Researcher: The surface to cover here is a largely greasy patch with charged residues set into it, on an mRNA interferase from Microbacteriaceae. The binder is an antibody Fv with a heavy chain (HC) and a light chain (LC).
Target sequence: MISRGDICWADLGPVIDHAPAKRRPVVVVQSDIFTHTSIGTIVVVAMSSKLGRARLRGTVFVPKSISGLERDSMVVPTEIITVDRSRMGQPVGRLPRPLLDELDAGLRLVLNL
Starting HC and LC: VH: EVKLVESEGGLVQPGSSMKFSCTASGFTLEYYQMAWVRQVPGKGLEWVANINPFGDEADYLDSLKSRFIISRDNAKNILYLQMSSLKSEDTATYYCARATVVFDFMYWGQGTTLTVSS VL: DIVMTQSQKFMSTSVGDRVSVTCKASQNINGLLAWYQQKPGQSPKALIYSASRRHSGVPDRFTGSGSGTDFTLTINNVQSEDLAYFCQQDYSTVYTFGGGTKLEIK

Modelled complex:
């Protein structure tokens, strides 16, 4: 069961063009009261292993030992994406509460909430 | 409780080297960007350096980058500042600080004083 | 470097008063400004980020405002422990601080 704070692989590749499908790790940020229904979509935030983006405001660092990914990564709160549930994999990791709290602060900043 | 404790300061002569450590407790150091900020008597606060959570990328105040090295040991929860070729203008109280995702500093150590006397 | 100016080095006030501490940036910093409190013998404590947002646990008697180059920290109900306030910009990769404003409580 996918829940808020879970790290999943998501297929974000475009289908409009001959560009190859792009599979990226994401953090689930949709509230569980929505995700644990029949709703067909999940709101996520993309992750990146390109650490040169560390100076983007709101970016959360996630060691590979925590994420279950091959590389140390960042959660980029400006990259909010709605993903069809059929394009989401099962959870491969989960943000610890301190890092989820940091992501929440970044999202509030990005969304002016 | 988040806590940051800097190593003991000292009095040194110009041209000397010194290394500060900062021991973190109550949180996982590896999750956070860390910084050193110094408070110069009469001149206020001056940012010295920051280092990303993984320890592989650091930024410095331009005037200090040739002489100061920030580093971290995540396994031991310790942040370091190696200072070389010290000058009288390096006299200050040095603080270890934990940065937020919005690049301000929410948690600070108690500070440690370096005096460089000619 | 972006110069942060706090023109009032000292301000006299009384317990219970409302006081405003000002900070001016040498260029537009897009609201990317923090405020810190420092009590005697203590390290700085973060109050405000992004010009107007309070950190968790900071009392609502502290209010940040301003935009462009001109910023204000308003302190309502001044208490006997309210002593020094510093601003900081994080717009550039070289962070800079104001010189500080010390409250003298009568």
């Amino acid at each position: 069961m996918i829940s808020r704070g879970d790290i999943c692989w998501a297929d974000l590749g475009p289908v409009i063009d001959h560009a190859p499908a792009k599979r990226r790790p994401v953090v689930v940020v949709q509230s569980d009261i929505f995700t644990h229904t029949s709703i067909g979509t999940i709101v996520v935030v993309a992750m990146s292993s390109k650490l040169g983006r560390a100076r983007l405001r709101g970016t959360v660092f996630v060691p590979k030992s925590i994420s279950g990914l091959e590389r140390d990564s960042m959660v980029v709160p400006t990259e909010i994406i709605t993903v069809d549930r059929s394009r989401m994999g099962q959870p491969v990791g989960r943000l610890p509460r301190p890092l989820l709290d940091e992501l929440d602060a970044g999202l509030r900043l990005v969304l002016n909430l | 409780e988040v806590k940051l404790v800097e190593s003991e300061g000292g009095l040194v002569q110009p041209g000397s080297s010194m290394k500060f450590s900062c021991t973190a407790s109550g949180f996982t150091l590896e999750y956070y960007q860390m910084a050193w900020v110094r408070q110069v008597p009469g001149k206020g606060l001056e940012w010295v350096a920051n280092i990303n959570p993984f320890g592989d990328e650091a930024d410095y105040l331009d005037s200090l980058k040739s002489r100061f090295i920030i580093s971290r040991d995540n396994a031991k929860n310790i942040l370091y500042l190696q200072m070389s070729s010290l000058k009288s203008e390096d006299t200050a109280t040095y603080y270890c600080a934990r940065a937020t995702v919005v690049f301000d500093f929410m948690y600070w150590g108690q500070g440690t004083t370096l005096t460089v006397s000619s | 470097d972006i110069v942060m100016t706090q023109s009032q080095k000292f301000m006299s006030t009384s317990v219970g008063d409302r006081v405003s501490v000002t900070c001016k940036a040498s260029q537009n910093i897009n609201g990317l400004l923090a405020w810190y409190q420092q009590k005697p013998g203590q390290s700085p404590k973060a109050l405000i980020y992004s010009a107007s947002r309070r950190h968790s646990g900071v009392p609502d008697r502290f209010t940040g405002s301003g935009s462009g180059t001109d910023f204000t920290l308003t302190i309502n109900n001044v208490q006997s422990e309210d002593l020094a306030y510093f601003c900081q910009q994080d717009y550039s990769t070289v962070y800079t601080f104001g010189g500080g404003t010390k409250l003298e409580i009568k």
Numbers run straight along each chain. What does the starting antibody touch?

Modeller: HC Tyr31 and Phe54 lie on the greasy part: Tyr31 on target Pro63, Ile66, Pro96 and Leu99, Phe54 mainly on target Leu51, Phe61 and Pro63. HC Tyr32 packs on target Glu102. The third HC loop (101 to 103) and the LC sit around target Arg55, Arg57 and Leu109. These structures are computed, and so is every judgement of whether a swap strengthens, weakens or preserves binding; nothing here is measured.

Researcher: Start in the third HC loop. With HC Val102 to Arg, does the binder hold the target more firmly?

Modeller: Yes, much more firmly, by prediction, so this mutant becomes the reference. Val102 packs on target Leu109. Arg102 keeps that contact, and its backbone hydrogen-bonds to target Arg57, as does that of LC Tyr91. LC Asp90 loses its salt bridge with Arg57, and HC Phe103 its contact with target Leu56. Arginine's length and charge probably help, though the contacts don't show how.

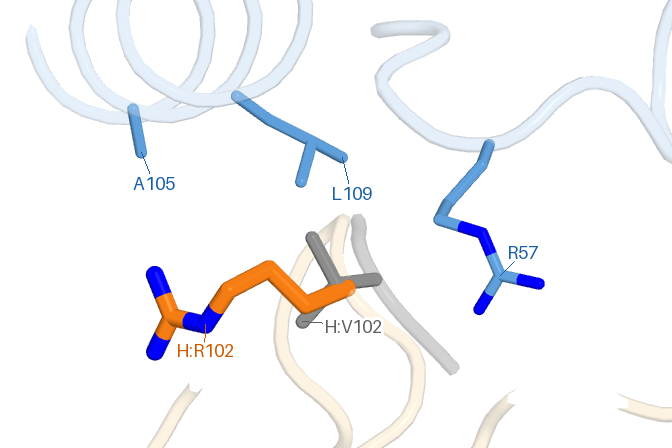
HC Val102 to Arg, with the old side chain in gray, the new one in orange and target Arg57, Ala105 and Leu109 in blue. The close-ups each come from a single predicted structure, whose polar contacts are dashed; the discussion ignores those that don't recur across predictions.

Researcher: Weaker or stronger: the mutant with HC Tyr31 to Ile, Tyr32 to Pro, Phe54 to Lys and Glu57 to Ile?

Modeller: Weaker, and by a wide margin, in the model's estimate. The reference stays. Ile31 keeps target Pro63 and Leu99 but loses Pro96 and Pro98. Pro32 has no steady contact where Tyr32 packs on target Glu102. Lys54 keeps only target Leu51, and position 57 makes slight contacts either way. HC Asn52 also leaves target Phe61. Losing aromatic surface over a greasy patch is a likely cause, but the four swaps can't be separated.

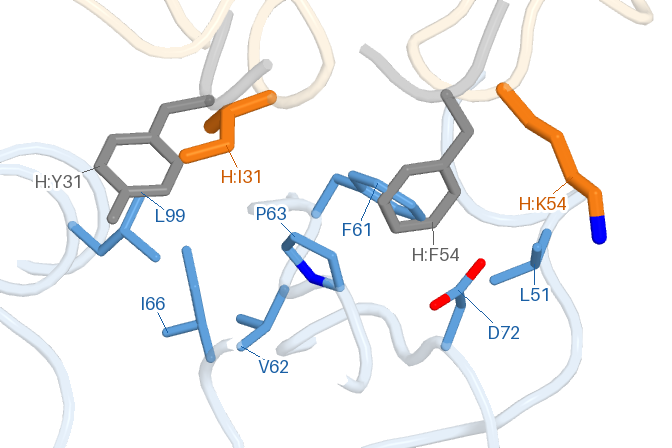
HC Tyr31 to Ile and Phe54 to Lys, near target Leu51, Phe61, Pro63 and Leu99.

Researcher: What's the verdict on HC Phe103 to Trp?

Modeller: Neutral: predicted binding is about unchanged, and the reference stays. Phe103 packs on target Arg57, and so does Trp103. Both are large aromatics, which probably explains why they are interchangeable here.

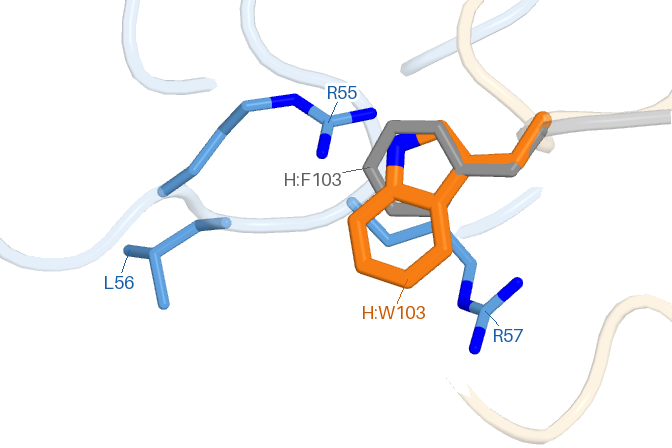
HC Phe103 to Trp, near target Arg55, Leu56 and Arg57.

Researcher: Back to the first HC loop. Does HC Tyr31 to His make the binder hold more firmly?

Modeller: No, far less firmly, the predictions say, so the reference stays. Tyr31 lies across target Pro63, Pro96, Pro98 and Leu99. The model can't place the His31 mutant with confidence, so its contacts can't be read. Histidine is smaller and more polar than tyrosine, which probably suits this greasy surface less.

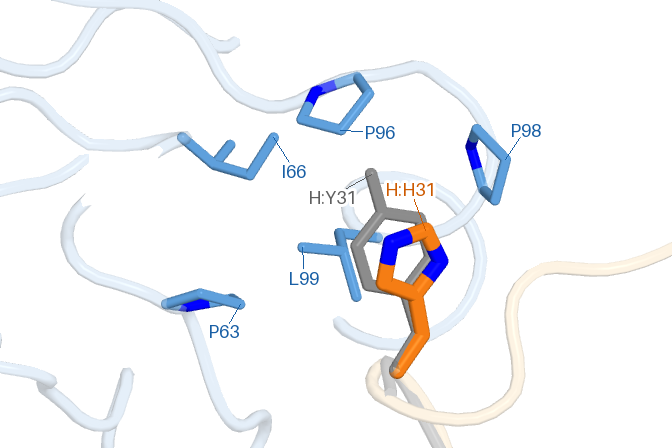
HC Tyr31 to His, laid onto the earlier design's pose, near target Pro63, Ile66, Pro96, Pro98 and Leu99.

Researcher: Weaker or stronger: the mutant with HC Tyr32 to Ile, Phe54 to Ile and Phe103 to Glu, plus LC Tyr95 to Gln?

Modeller: Much weaker, by the model's reckoning; the reference is unchanged. Three of these positions do visible work in it: Tyr32 on target Glu102, Phe54 on Leu51, Phe61 and neighbours, Phe103 on Arg57. LC Tyr95 has no steady contact. The mutant gets no reliable placement. Removing three aromatic rings at once is a plausible cause, but no single swap can be blamed.

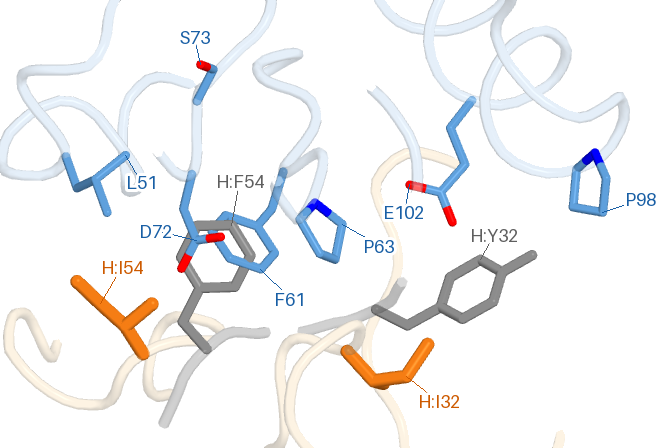
HC Phe54 to Ile and Tyr32 to Ile, near target Leu51, Phe61, Pro63 and Glu102.

Researcher: What's the verdict on HC Tyr32 to Ala, Glu57 to Gly and Asp59 to Asn, with LC Tyr95 to Ala?

Modeller: Unfavourable: binding is predicted to be far weaker, and the reference stays. Ala32 loses target Glu102, though HC Arg98 now forms a salt bridge with that residue. Asn59 loses Asp59's salt bridge with target Arg55, as expected when a negative charge goes. Gly57 drops some slight contacts, and LC position 95 has none to lose. HC Tyr31, Asn52 and Phe54 each give up a contact too. The shares can't be divided.

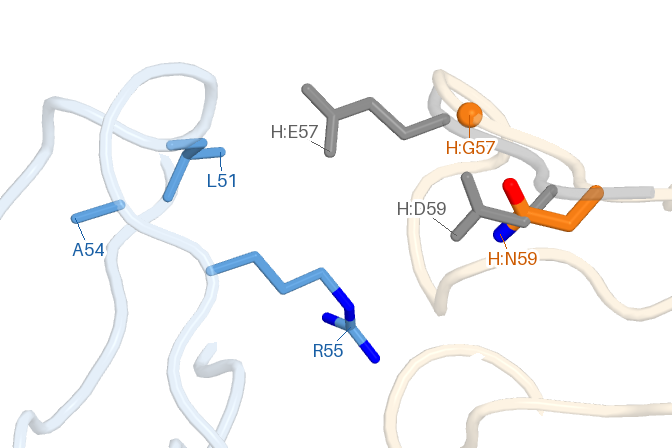
HC Glu57 to Gly and Asp59 to Asn, near target Leu51, Ala54 and Arg55.

Researcher: Now a second look at position 102. Does HC Arg102 to Gln make the binder hold more firmly?

Modeller: No, less firmly, according to the predictions; Arg102 stays in the reference. Gln102 keeps both the packing on target Leu109 and the backbone hydrogen bond to Arg57, and LC Asp90 even regains its salt bridge with Arg57. So the listed contacts don't explain the drop. What glutamine lacks is arginine's charge and some of its length, and one of those may matter.

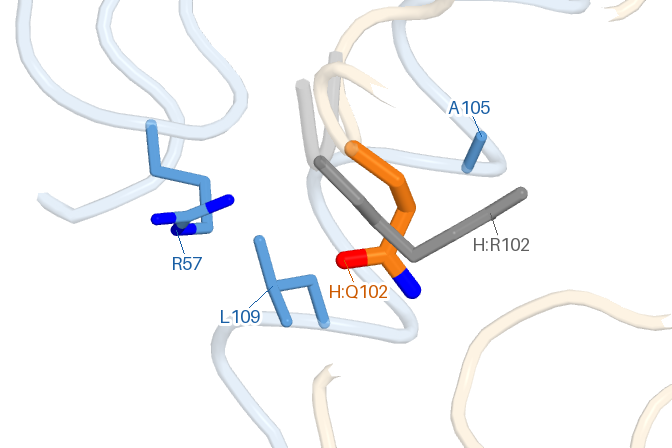
HC Arg102 to Gln, near target Arg57, Ala105 and Leu109.

Researcher: Weaker or stronger: the mutant with HC Asp56 to Thr, Phe103 to Trp and Met106 to Lys, plus LC Asp90 to Ser?

Modeller: Stronger, the model predicts, and this mutant becomes the reference. Trp103 now packs on target Arg55 and Leu56 as well as Arg57. LC Ser90 keeps the backbone hydrogen bond to Arg57. Thr56 gives up a slight touch on target Leu51, and position 106 has no steady contact before or after. Trp103's wider contact may contribute, but that swap alone is neutral in the earlier background, so the credit belongs to the group.

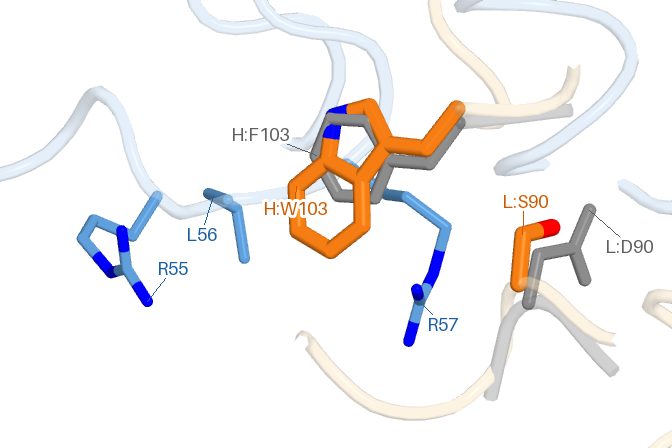
HC Phe103 to Trp and LC Asp90 to Ser, near target Arg55, Leu56 and Arg57.

Researcher: What's the verdict on HC Glu57 to Asp?

Modeller: Neutral: computed binding stays about level, and so does the reference. Glu57 only grazes target Leu51 and Arg55, while Asp57 forms a salt bridge with Arg55. Arg55 already pairs with HC Asp59, so a second negative charge may add little.

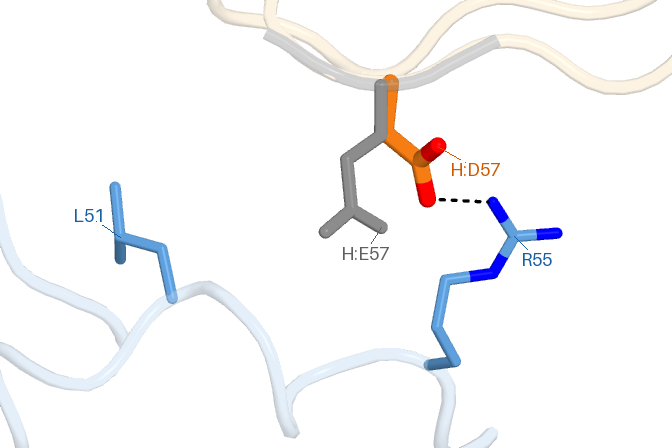
HC Glu57 to Asp, near target Leu51 and Arg55.

Researcher: Does the binder hold more firmly with HC Tyr31 to Pro, Tyr32 to Asn, Pro53 to Arg and Asp59 to Asn?

Modeller: No, far less firmly, by prediction, and the reference stays. It has Tyr31 on the proline-rich patch, Tyr32 on target Glu102, Pro53 on target Phe61 and Asp59 paired with target Arg55. The mutant's position is too uncertain to show what replaces them. Losing two aromatics and a negative charge probably hurts, but the swaps come together.

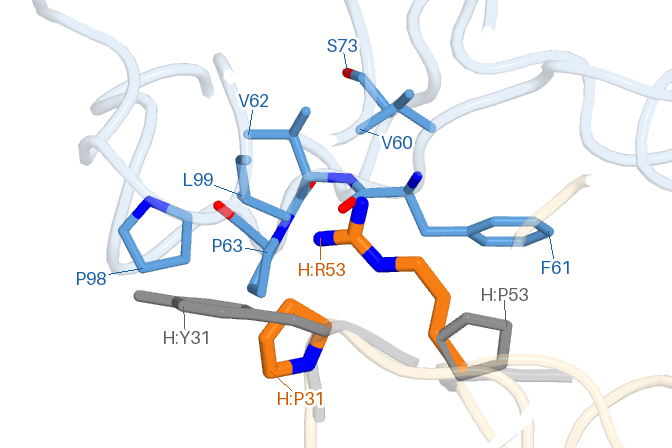
HC Tyr31 to Pro and Pro53 to Arg, laid onto the earlier design's pose, near target Phe61, Pro63, Pro98 and Leu99.

Researcher: Weaker or stronger: the mutant with HC Glu30 to Asp, Tyr31 to Phe and Phe54 to Arg, plus LC Tyr91 to Glu?

Modeller: Much weaker, in the model's view, so the reference holds. There are gains: Arg54 forms a salt bridge with target Asp72, and LC Glu91 forms one with Arg57 while keeping its backbone hydrogen bond. But Arg54 loses target Val62 and Pro63, Phe31 loses Pro96 and Pro98, Asp30 touches Pro63 only lightly, and HC Asn52 leaves Phe61. The new charge pairs apparently don't repay the lost greasy contact, though which swap costs most is unclear.

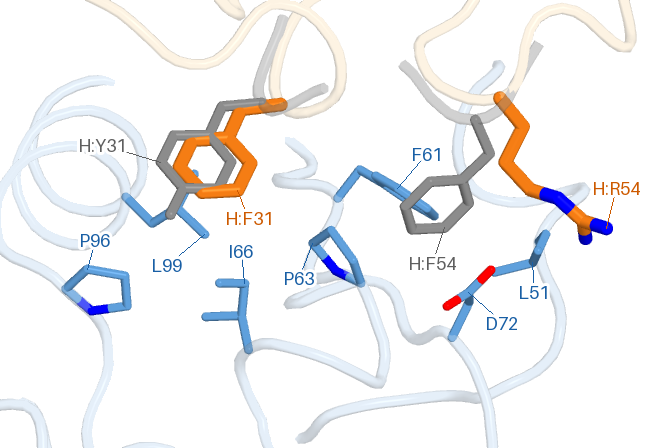
HC Tyr31 to Phe and Phe54 to Arg, near target Leu51, Phe61, Pro63, Asp72 and Leu99.

Researcher: What's the verdict on HC Glu30 to Arg and Tyr31 to Ile, with LC Tyr91 to Phe and Thr93 to Gly?

Modeller: Unfavourable, with much weaker binding expected; the reference stays. Arg30 still packs on target Pro63 and adds a hydrogen bond to Ser65. LC Phe91 keeps the backbone hydrogen bond to Arg57, and LC position 93 has no steady contact either way. Ile31, however, loses target Ile66, Pro96 and Pro98, and HC Asn52 and Phe54 each lose a contact. The missing ring at 31 is a likely factor, not an isolated one.

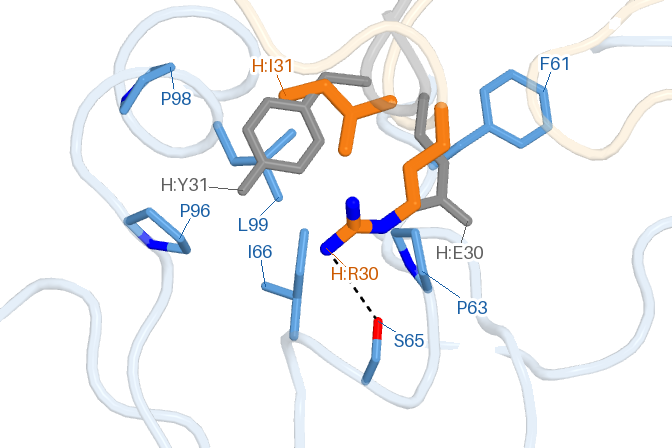
HC Tyr31 to Ile and Glu30 to Arg, near target Pro63, Ser65, Ile66, Pro96 and Leu99.

Researcher: In the second HC loop, does HC Asn52 to Pro make the binder hold more firmly?

Modeller: Yes, more firmly, on the model's evidence, and this mutant becomes the reference. Asn52 packs on target Phe61; Pro52 has no steady contact. HC Phe54 gains target Ala54 but loses Val62, Pro63 and Asp72. On balance contacts are lost, so they don't explain the improvement.

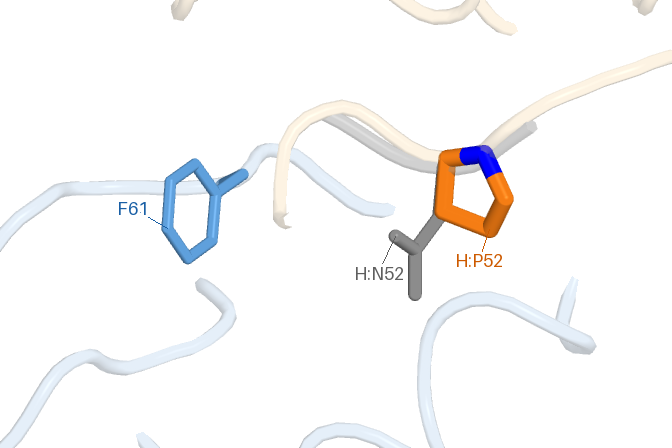
HC Asn52 to Pro, near target Phe61.

Researcher: Weaker or stronger: the mutant with LC Ser90 to Ala?

Modeller: Neither; predicted binding is about the same, and the reference stays. The hydrogen bond to target Arg57 comes from the backbone at position 90, and it survives. HC Trp103 loses target Leu56, with no clear effect. The serine hydroxyl seems dispensable.

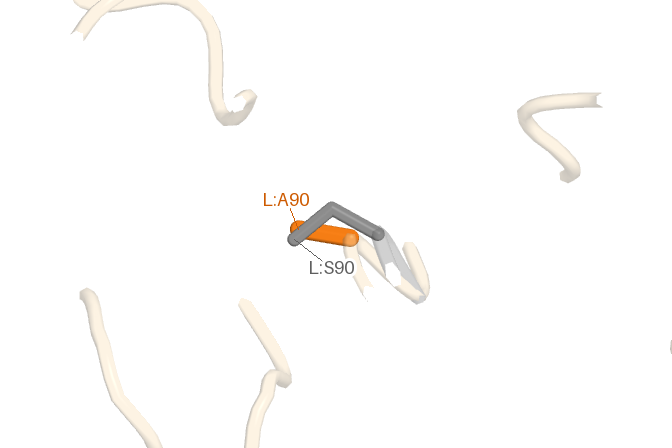
LC Ser90 to Ala, with no target residue close enough to be drawn.

Researcher: What's the verdict on HC Glu57 to Asp in this newer reference?

Modeller: Neutral again: binding is predicted to be roughly unchanged, and the reference stays. Glu57 brushes target Gly52 and Arg55; Asp57 brushes only Arg55, this time without a salt bridge. HC Glu30 picks up target Phe61. Both residues are negative and sit at the margin, so little probably rides on the choice.

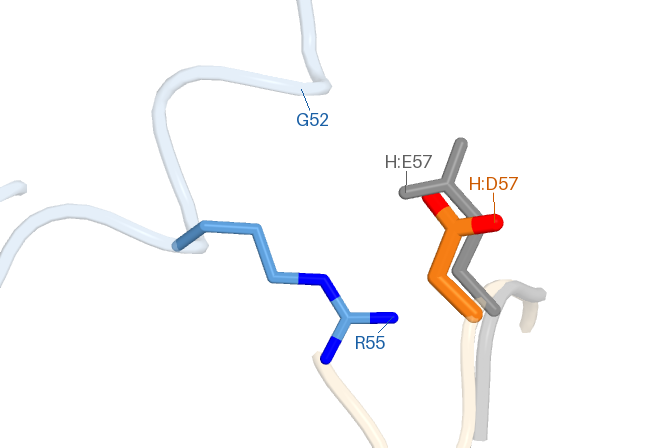
HC Glu57 to Asp, near target Gly52 and Arg55.

Researcher: Does the binder hold more firmly with HC Glu30 to Gly, Val101 to Tyr and Arg102 to Lys, plus LC Leu32 to Ile?

Modeller: No, far less firmly, the predictions indicate. The reference stays. In it, Val101 shares a backbone-to-backbone hydrogen bond with target Gly58 and packs on Gly58, Glu102 and Ala105. Arg102 packs on Leu109, Glu30 on Pro63 and LC Leu32 on Arg57. The mutant can't be placed dependably. Tyrosine may be too bulky for valine's close-packed spot, but nothing here isolates it.

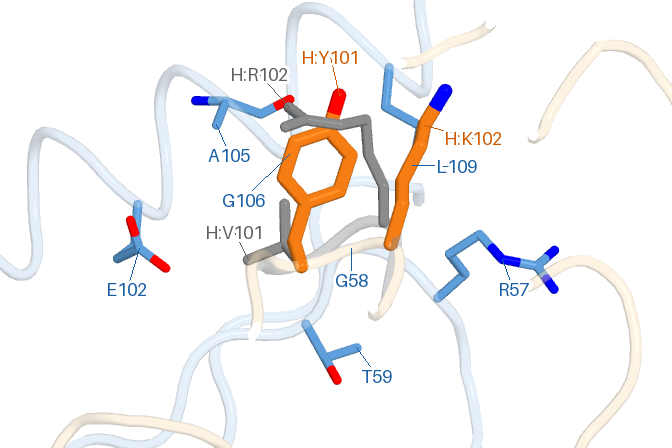
HC Val101 to Tyr and Arg102 to Lys, laid onto the earlier design's pose, near target Arg57, Gly58, Glu102, Ala105 and Leu109.

Researcher: Weaker or stronger: the mutant with HC Tyr31 to Asp?

Modeller: Much weaker, by prediction, and the reference is kept. Tyr31 packs on target Pro63, Ile66, Pro96, Pro98 and Leu99. The Asp31 mutant has no trustworthy placement. A small, negatively charged side chain is a poor match for that greasy group, which likely accounts for the loss.

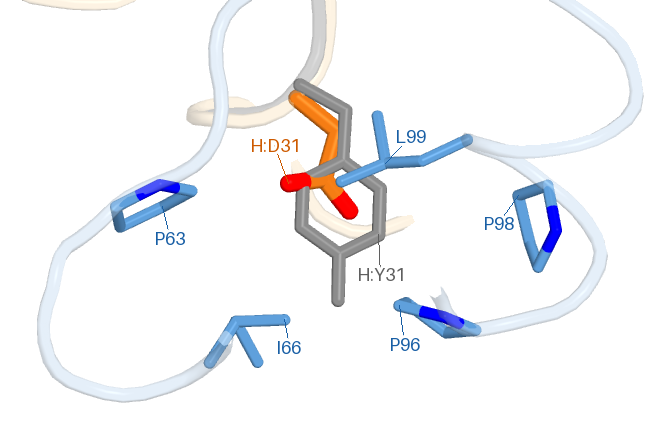
HC Tyr31 to Asp, laid onto the earlier design's pose, near target Pro63, Ile66, Pro96, Pro98 and Leu99.

Researcher: What's the verdict on HC Tyr31 to Phe by itself?

Modeller: Neutral: modelled binding is about unchanged, and the reference stays. Phe31 keeps all five of Tyr31's target contacts. The ring appears to do the work, with the hydroxyl adding little.

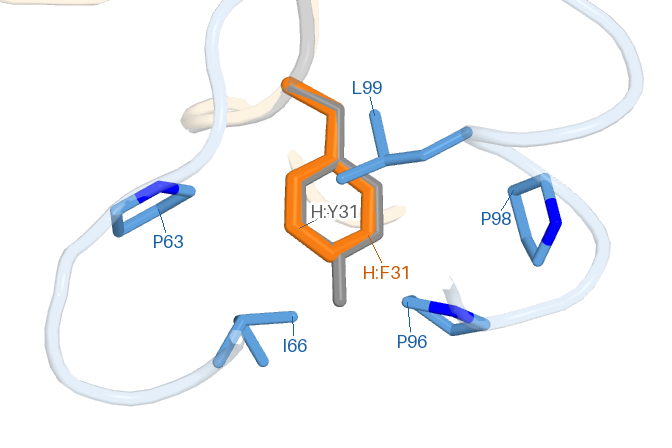
HC Tyr31 to Phe, near target Pro63, Ile66, Pro96, Pro98 and Leu99.

Researcher: So which design comes out best overall?

Modeller: The mutant that adds HC Asn52 to Pro. It also carries HC Val102 to Arg, Asp56 to Thr, Phe103 to Trp and Met106 to Lys, and LC Asp90 to Ser. It is predicted to bind far better than the start.
Final HC and LC: VH: EVKLVESEGGLVQPGSSMKFSCTASGFTLEYYQMAWVRQVPGKGLEWVANIPPFGTEADYLDSLKSRFIISRDNAKNILYLQMSSLKSEDTATYYCARATVRWDFKYWGQGTTLTVSS VL: DIVMTQSQKFMSTSVGDRVSVTCKASQNINGLLAWYQQKPGQSPKALIYSASRRHSGVPDRFTGSGSGTDFTLTINNVQSEDLAYFCQQSYSTVYTFGGGTKLEIK

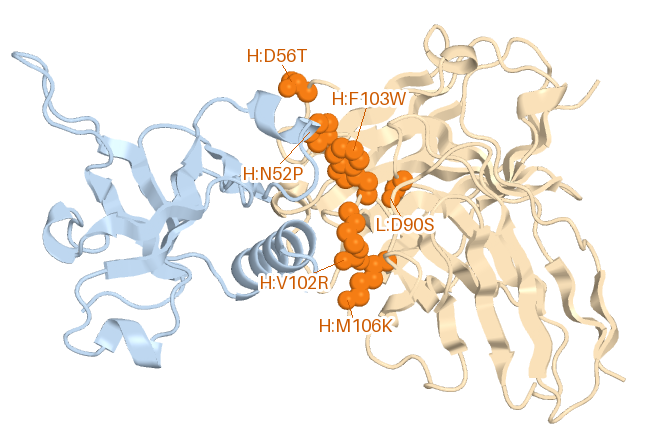
The whole final complex, with the target in pale blue, the binder in pale orange and the side chains that differ from the start as orange spheres.

Researcher: What does this target want from a binder?

Modeller: The predictions favor an aromatic ring at HC 31, over target Pro63, Ile66, Pro96, Pro98 and Leu99. Tyr and Phe serve equally; His and Asp each fail alone, and Ile and Pro appear only in failing groups. They also favor keeping Phe at HC 54 against target Leu51 and Phe61, Tyr at HC 32 on Glu102, and Asp at HC 59 to pair with Arg55. Support for those three is less certain, because their replacements always come in groups.

At HC 102, Arg beats both Val and Gln in single swaps. HC 103 takes Phe or Trp, while Glu appears only in a failing group. Keeping the small Val at HC 101 looks prudent, though that too rests on a group. Pro at HC 52 helps for reasons the contacts don't reveal. HC 57 accepts Glu or Asp, and LC 90 accepts Ser or Ala, since its backbone makes the bond to Arg57.

Above all, avoid putting polar or charged side chains on the greasy patch in place of aromatic ones: a new salt bridge or hydrogen bond at its edge isn't predicted to make up for the loss.